A surface that mixes an exposed strand, histidines, positive charges and scattered greasy side chains poses a chemical problem: every polar group a binder covers gives up water and needs a partner in return. Here that surface belongs to salivary antigen-5-like isoform X1 from Onthophagus taurus, and the binder is a 75-residue miniprotein. All the structures and outcomes that follow are computed, and none has been checked by experiment.

The target sequence: MNKACRNYLIFLTLSVLFPPNLSQTSNHIEILECGISKEDSEAIVNGHNEYRKLIAKGKVLGQPRGINLKKMQWDQHLADEADKIAKLATFAHKKVFDERWLYVGQNLHMHSSSKNSTGTNWERCLASWFVEHKQYNYGPIILRDKTGHYTQMVWANTEYVGCGFCFFKNDSKTSMPFHKLYVCNYGPAFSGNFIGQVPYETGSEGCEELC

The starting binder: MRFDFTEEELKGMSDEELEYYIAYLLYFESDIDSEILERAIDKAIEENAGEDDDEVEISEGDVIDAYKEELKEIL

Folding the sequences together gives this model.
């Protein structure tokens, strides 16, 4: 472990051991609208599978054809956990506990605005994650690529997705205090964004309509 | 985004990669619910919005980058 890493770990440990803080000011969070409709859940699952089919058919510019991508299906427990996380109204990952799996993959998306405008846009959310394919160089996952949303979406062994949504206002210091937080959880365990692994196997033929 | 590394893999990383990995662990592996995280989120919003924009979309990577900068200012 190099010197910079050890120094950074010392800083992080001290931060965790010494609770922050002297300020008694807490952010006021106003929940405006939360939840996933049946139409949303269908759009999410179908959207993931359509993107995965594009990879399976070799139709994504700059990315090789995948031969082993599984079809995703909705998982209500993953969705219930994503709903809990979205209701925290904080743009942060949270561990999901699931008796079936030790790890749950997770994608976050936040839209911030100056205006109070209700409604979800899951198609835009998924597109914003998928567009990272333009920056991803196919190969073992590298931390600095900032393409983990895309690689999670096309991770071959991922079979389950469940998502949550919350629209809220906070005491943001910006001109954009209205926030839409989208959360998706993925399973089974140890599928998705494993550093040093590739997201899928490449080839000329295989599961074009997903495995 | 979840990341697991062996000790050998960590030793092979550049200093910059290790800094980012450590910030990631702090953000995702410790339940840090702090003013620093809130400032990092606001900073990510400001840095990704154009001057005349009334809306923006941010990613976890944007927040992690901003979080690292907030930590450096404290230390």
């Amino acid at each position: 472990m190099n010197k910079a890493c050890r120094n950074y770990l010392i800083f992080l440990t001290l931060s965790v051991l010494f609770p922050p803080n002297l300020s008694q000011t807490s952010n006021h969070i106003e929940i405006l609208e939360c939840g996933i409709s049946k139409e949303d859940s269908e759009a999410i699952v179908n959207g993931h599978n359509e993107y995965r089919k594009l990879i399976a058919k070799g139709k994504v510019l700059g990315q090789p054809r995948g031969i082993n991508l599984k079809k995703m299906q909705w998982d209500q427990h993953l969705a219930d956990e994503a709903d809990k996380i979205a209701k925290l109204a904080t743009f942060a990952h949270k561990k999901v506990f699931d008796e079936r799996w030790l790890y749950v993959g997770q994608n976050l998306h936040m839209h911030s605005s100056s205006k109070n405008s209700t409604g979800t846009n899951w198609e835009r959310c998924l597109a914003s994650w998928f567009v990272e394919h333009k920056q991803y160089n196919y190969g073992p996952i590298i931390l600095r690529d900032k393409t983990g949303h895309y690689t999670q979406m096309v991770w071959a062994n991922t079979e389950y997705v469940g998502c949550g949504f919350c629209f809220f206002k906070n005491d943001s210091k910006t001109s954009m205090p209205f926030h839409k937080l989208y959360v998706c959880n993925y399973g089974p365990a140890f599928s998705g964004n494993f550093i040093g692994q590739v997201p899928y196997e490449t080839g000329s033929e295989g599961c074009e309509e997903l495995c | 985004m979840r990341f697991d590394f062996t000790e050998e893999e960590l030793k092979g990383m550049s200093d910059e990669e290790l800094e980012y990995y450590i910030a990631y662990l702090l953000y995702f592996e410790s339940d840090i619910d702090s003013e620093i995280l809130e400032r990092a989120i606001d900073k990510a919003i400001e840095e990704n919005a154009g001057e005349d924009d009334d809306e923006v979309e941010i990613s976890e990577g944007d927040v992690i980058d901003a979080y690292k900068e907030e930590l450096k200012e404290i230390l």

Each mutant is made from, and compared with, the best design so far, which we call the reference. Replacements are always in the binder.

Should we expect E35->F/D54->T/E55->R to leave binding intact, or change it? E35 only grazes the target, loop residue D54 forms a salt bridge with the target's K115, and E55, on the binder's strand, hydrogen-bonds to the target's H111. The prediction is a change for the worse. F35 reaches the target's T25, but the bridge and that hydrogen bond vanish, and R55 sits near the target's R124. Lost attraction and new repulsion are plausible causes.

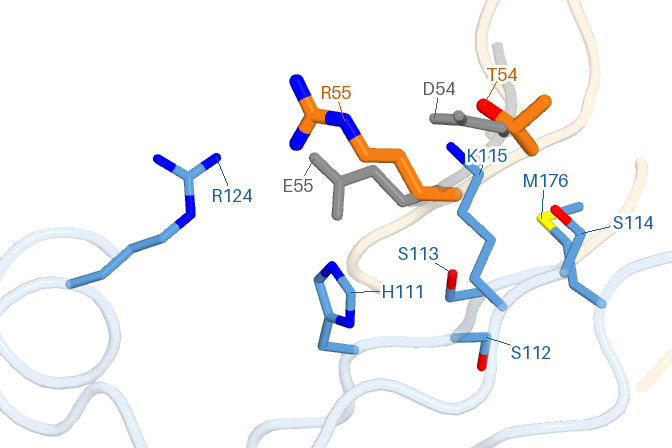
D54->T/E55->R near the target's H111, K115 and R124, with old side chains gray, new ones orange and target residues blue. Throughout, dashed lines are the polar contacts of just the one model drawn; a bond that most other predictions lack is treated as absent in the text.

Might E35->M/S59->A bind more poorly? E35 skims the target's N21 and T25, and S59 its F91 and H149. No; predicted binding is similar. The binder settles differently, but M35 has no lasting partner and A59 stays marginal, so little seems to be at stake.

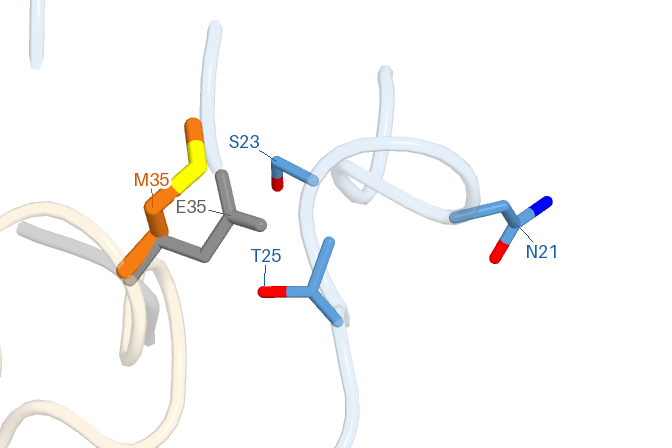
E35->M near the target's N21, S23 and T25.

Does F28->Y retain, exceed or fall short of the reference's binding? F28, in the second helix, rests against the target's H93. It retains it, by prediction. The binder moves and the new hydroxyl hydrogen-bonds to H93, perhaps only repaying the cost of leaving water.

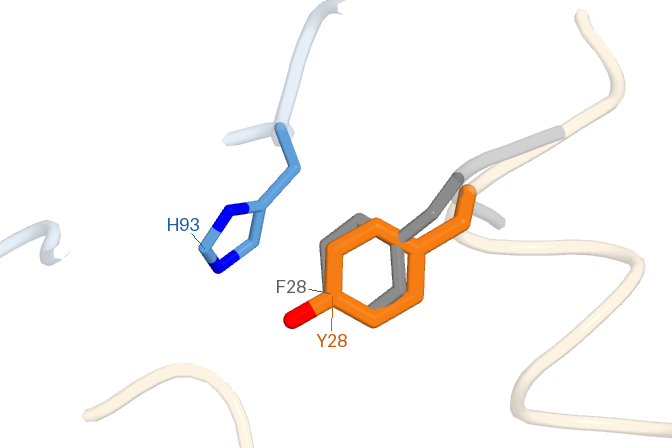
F28->Y beside the target's H93.

Will L26->F/S30->P leave binding intact, or change it? L26, in the same helix, brushes the target's L12, while S30 in the next loop has no regular partner. Predicted binding changes for the better, and this mutant becomes the reference. The binder repositions, with F26 against the target's F91 and H93, P30 just reaching its K94, and the binder's E19 pairing with its R144. Aromatic packing and a stiffer loop could each contribute.

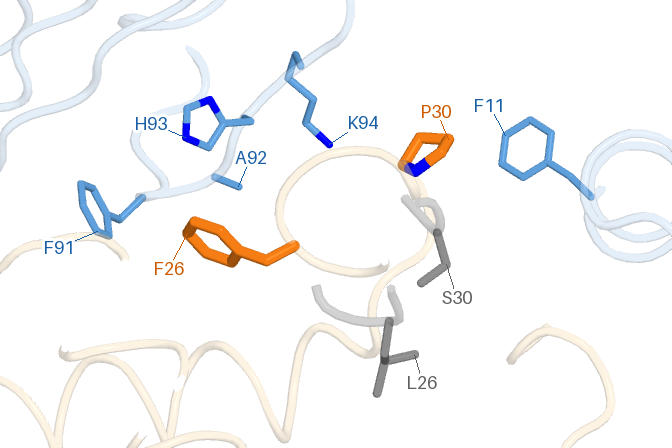
L26->F/S30->P near the target's F91, H93 and K94, with the old binder overlaid on the new pose.

Might I45->K/E55->Y be expected to bind more poorly? I45, in the third helix, nestles among the target's S112, T174 and M176, and E55 lies along its H111 and S113. Yes, poorer binding is expected. K45 hydrogen-bonds to the target's S112 and H179, and Y55 to its R124, but the isoleucine's packing is gone and the binder's D42 loses contact with the target's S172 and T174. New hydrogen bonds apparently cannot make up for a nonpolar fit and a negative charge.

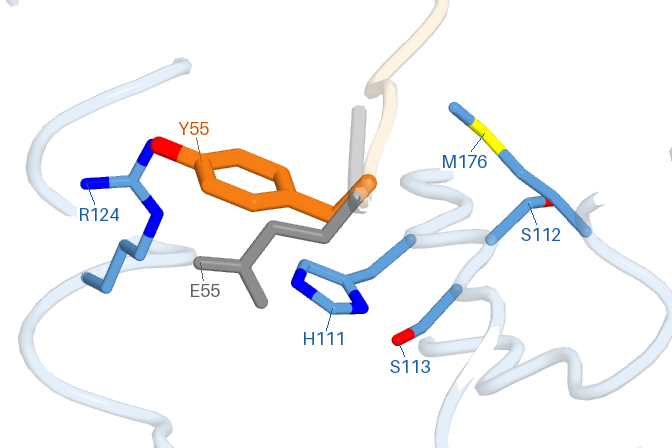
E55->Y beside the target's H111, S113 and R124.

Where does Y27->V/E57->K stand: level with the reference, above it or below? Y27 leans on the target's H93, and the strand's E57 bonds to its H109 and R124. Predicted binding falls far below. No reliable placement of the binder emerges, so there are no new contacts to read. Removing a ring and setting lysine opposite arginine are both reasonable suspects.

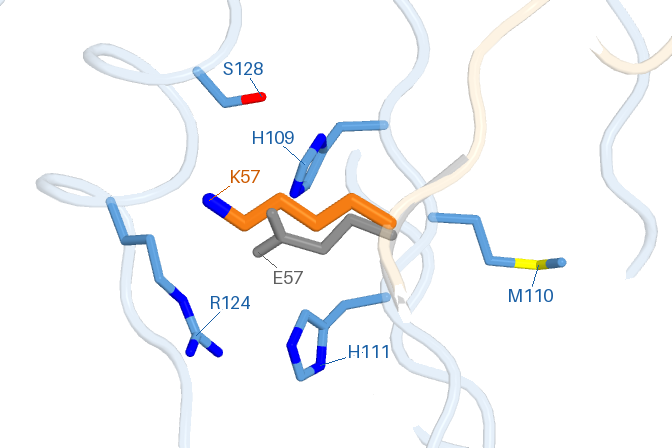
E57->K with the target's H109, H111 and R124.

Should we expect Y24->A/S59->I to alter binding? Y24 lightly touches the target's L143, and S59 its F91. Yes, the model has it changing for the worse. A24 remains marginal and I59 meets the target's H149, while the binder's E57 loses its hydrogen bond to the target's H109. The branched side chain may disturb the neighboring strand, or the tyrosine may have supported the fold.

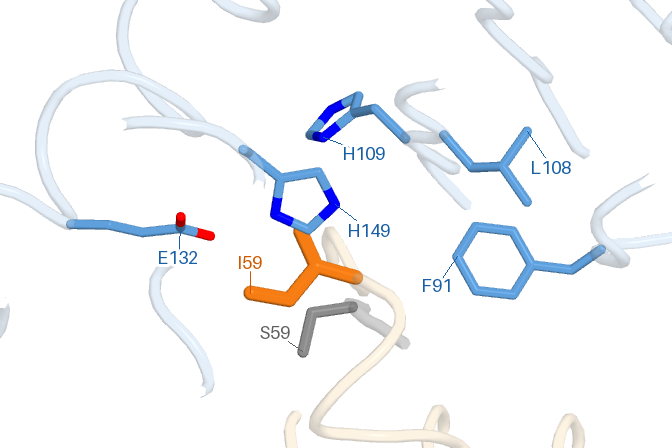
S59->I near the target's F91, H109 and H149.

Might R2->K weaken binding? R2, at the binder's N-terminus, has no persistent contact in this reference. No; binding should be similar, the model says. K2 keeps the charge and likewise finds no partner.

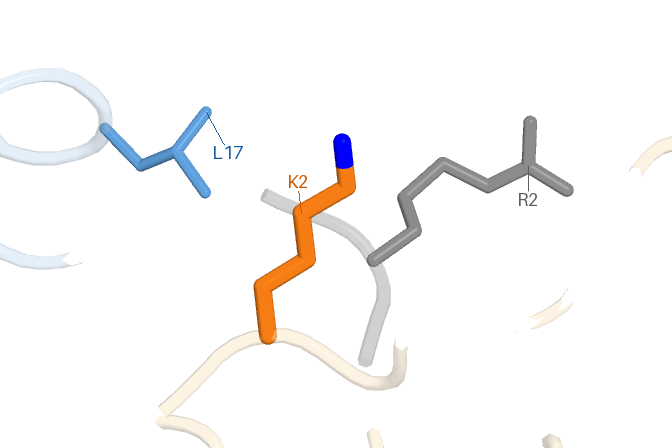
R2->K near the target's L17, with the old binder overlaid on the new pose.

Does F5->K/F28->Y/E57->D match, exceed or fall short of the reference? F5 is now free of the target, F28 grazes its L143, and E57 engages its H109, H111 and R124. It exceeds it in predicted binding, and all three replacements go forward. K5 stays free and Y28 peripheral. D57 gives up H111 but keeps the other partners, and the binder's E55 now also pairs with R124. The shorter acid may let both carboxylates share that arginine, though its effect is not isolated.

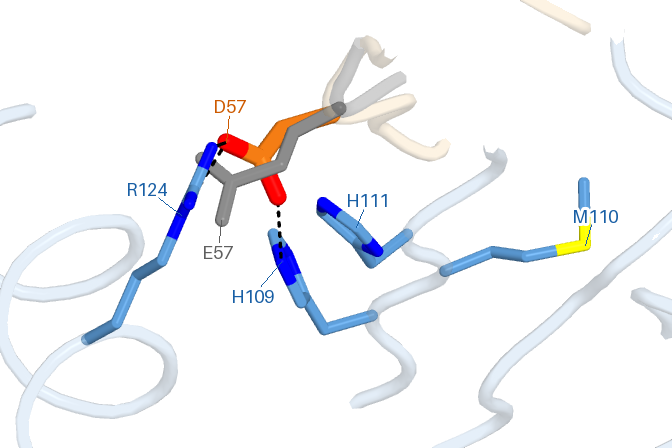
E57->D beside the target's H109, H111 and R124.

Will E60->D leave binding intact, or change it? E60, in the fourth helix, hydrogen-bonds to the target's H93, H149 and L108 backbone, and rests on its F91. The computed change is for the better, giving a new reference. D60 keeps only the histidines, so contacts alone do not explain the gain. A shorter side chain may lose less freedom in holding them.

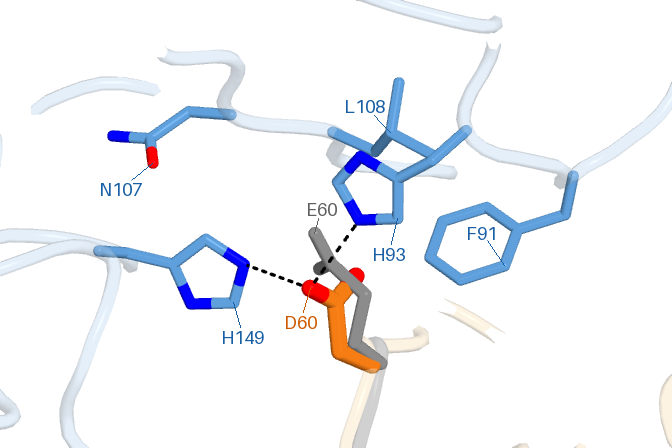
E60->D with the target's F91, H93, L108 and H149.

Might P30->L/D54->E bind more poorly? P30 skims the target's K94, while D54 bonds to its S113, S114 and K115. Yes, poorer binding is predicted. E54 preserves those bonds, but L30 finds no partner, the second helix's salt bridges rearrange, and the binder's Y28 slips off the target's L143. Proline may have been holding that helix in position.

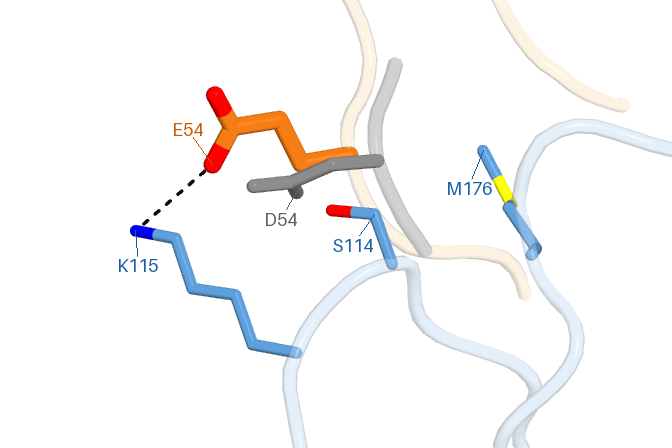
D54->E beside the target's S114 and K115.

Does R2->K retain, exceed or fall short of the present reference's binding? R2 again has no stable hold on the target. It is predicted to retain it. Lysine makes no lasting contact either, as suits a position outside the interface.

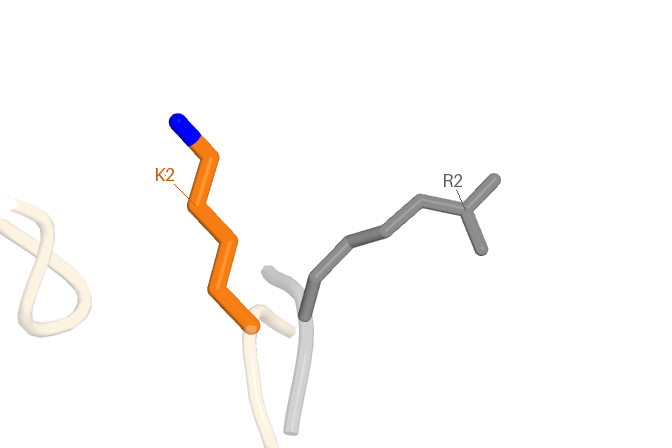
R2->K, with no target residue near enough to be drawn.

Should we expect D54->E alone to change binding? D54 holds the target's S113 and S114 through its backbone and K115 through its charge. Predicted binding stays intact. E54 does the same jobs, although the binder's E19 lets go of the target's K146. This points to P30->L as the likely liability in the earlier pairing.

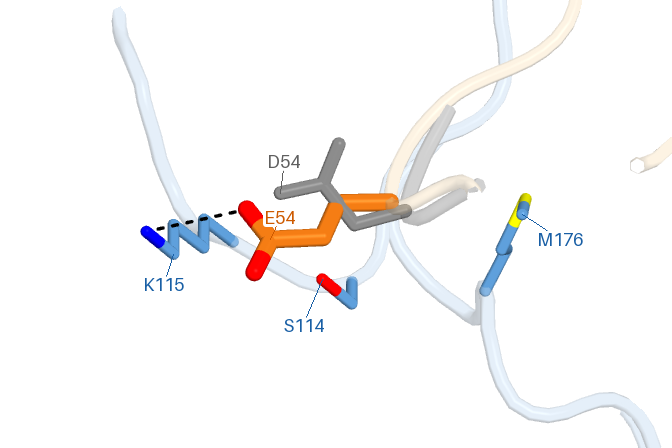
D54->E with the target's S114, K115 and M176.

Might Y28->K/E38->R/A49->G be the poorer binder? Y28 lies against the target's L143, E38 hydrogen-bonds to its N27, and A49 touches its M176. Yes, in the model it is. K28 makes only glancing contact, R38 touches N27 without the hydrogen bond, and G49 loses M176. The binder's E16 also parts from the target's R144. Several small losses probably add up.

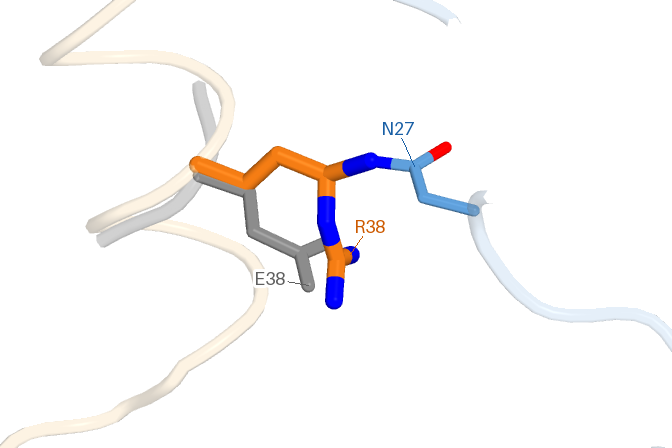
E38->R beside the target's N27.

How does P30->L/D54->E/E55->K compare with the reference? P30 brushes the target's K94, D54 pairs with its K115, and E55 bonds to its H111 and R124. It falls far short in predicted binding. L30 is unpartnered, both salt bridges disappear, and K55 no longer hydrogen-bonds to H111. Since P30->L/D54->E fares less badly, the extra damage traces to E55->K, probably because it puts positive charge beside R124.

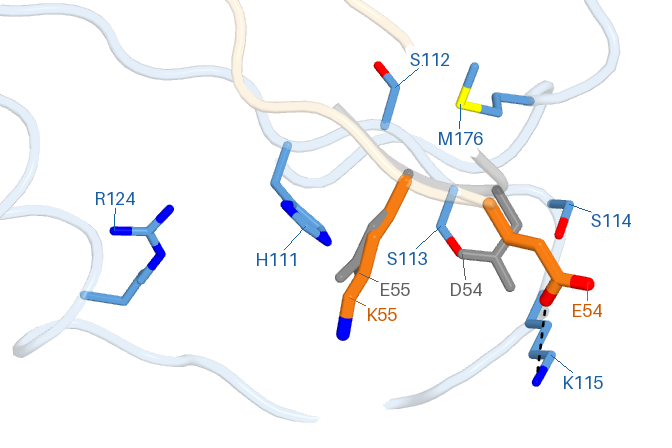
D54->E/E55->K near the target's H111, K115 and R124.

Will E46->Q/I58->Y/D60->T leave binding intact, or change it? E46 rests on the target's T174, I58 pairs with its M110 along the strand, and D60 links its H93 and H149. The expected change is for the worse. Q46 keeps its contact and Y58 adds a hydrogen bond to the target's S112. But T60, though touching F91, loses H149, and the binder's F26 leaves F91 and H93. The lost carboxylate or the bulkier tyrosine could be responsible.

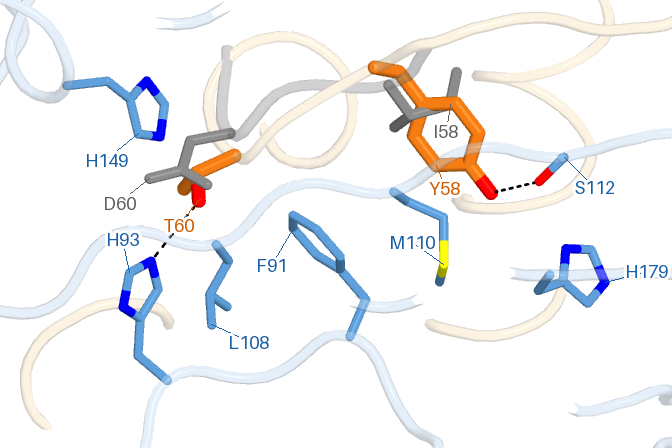
I58->Y/D60->T with the target's F91, H93, M110, S112 and H149.

The best design overall carries F5->K/L26->F/F28->Y/S30->P/E57->D/E60->D. It is predicted to bind far better than the starting binder, with a confidently modelled interface.

Its sequence: MRFDKTEEELKGMSDEELEYYIAYLFYYEPDIDSEILERAIDKAIEENAGEDDDEVDISDGDVIDAYKEELKEIL

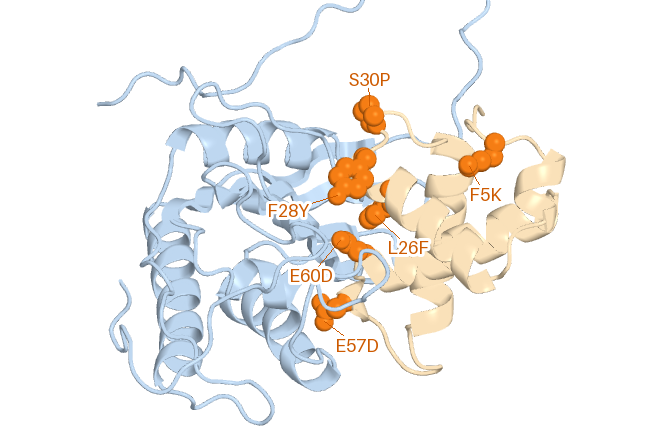
The final complex, with the target pale blue, the binder pale orange and side chains that differ from the start as orange spheres.

So what does this target want? The predictions favor a binder strand, residues 54 to 58, whose backbone pairs with the target's M110, S112 and S114 and whose side chains answer its positive charges. That means either acid at binder position 54 for K115, glutamate at 55 for H111 and R124, and an acid at 57 for H109 and R124, aspartate in the best design. The clearest single preference is aspartate over glutamate at 60, between the target's H93 and H149.

Around this polar core, the favored binder has aromatic rings at 26 to 28 against the target's F91, H93 and L143, proline at 30, and isoleucine at 45 against its T174 and M176, though most of these are judged only in combinations. Acids at 16, 19 and 65 meet the target's R144 and K146, while binder position 2 is indifferent to arginine or lysine. The predictions argue against positive charge facing R124, most clearly at 55, and more tentatively against removing the proline or trading snug nonpolar contacts for extra hydrogen bonds.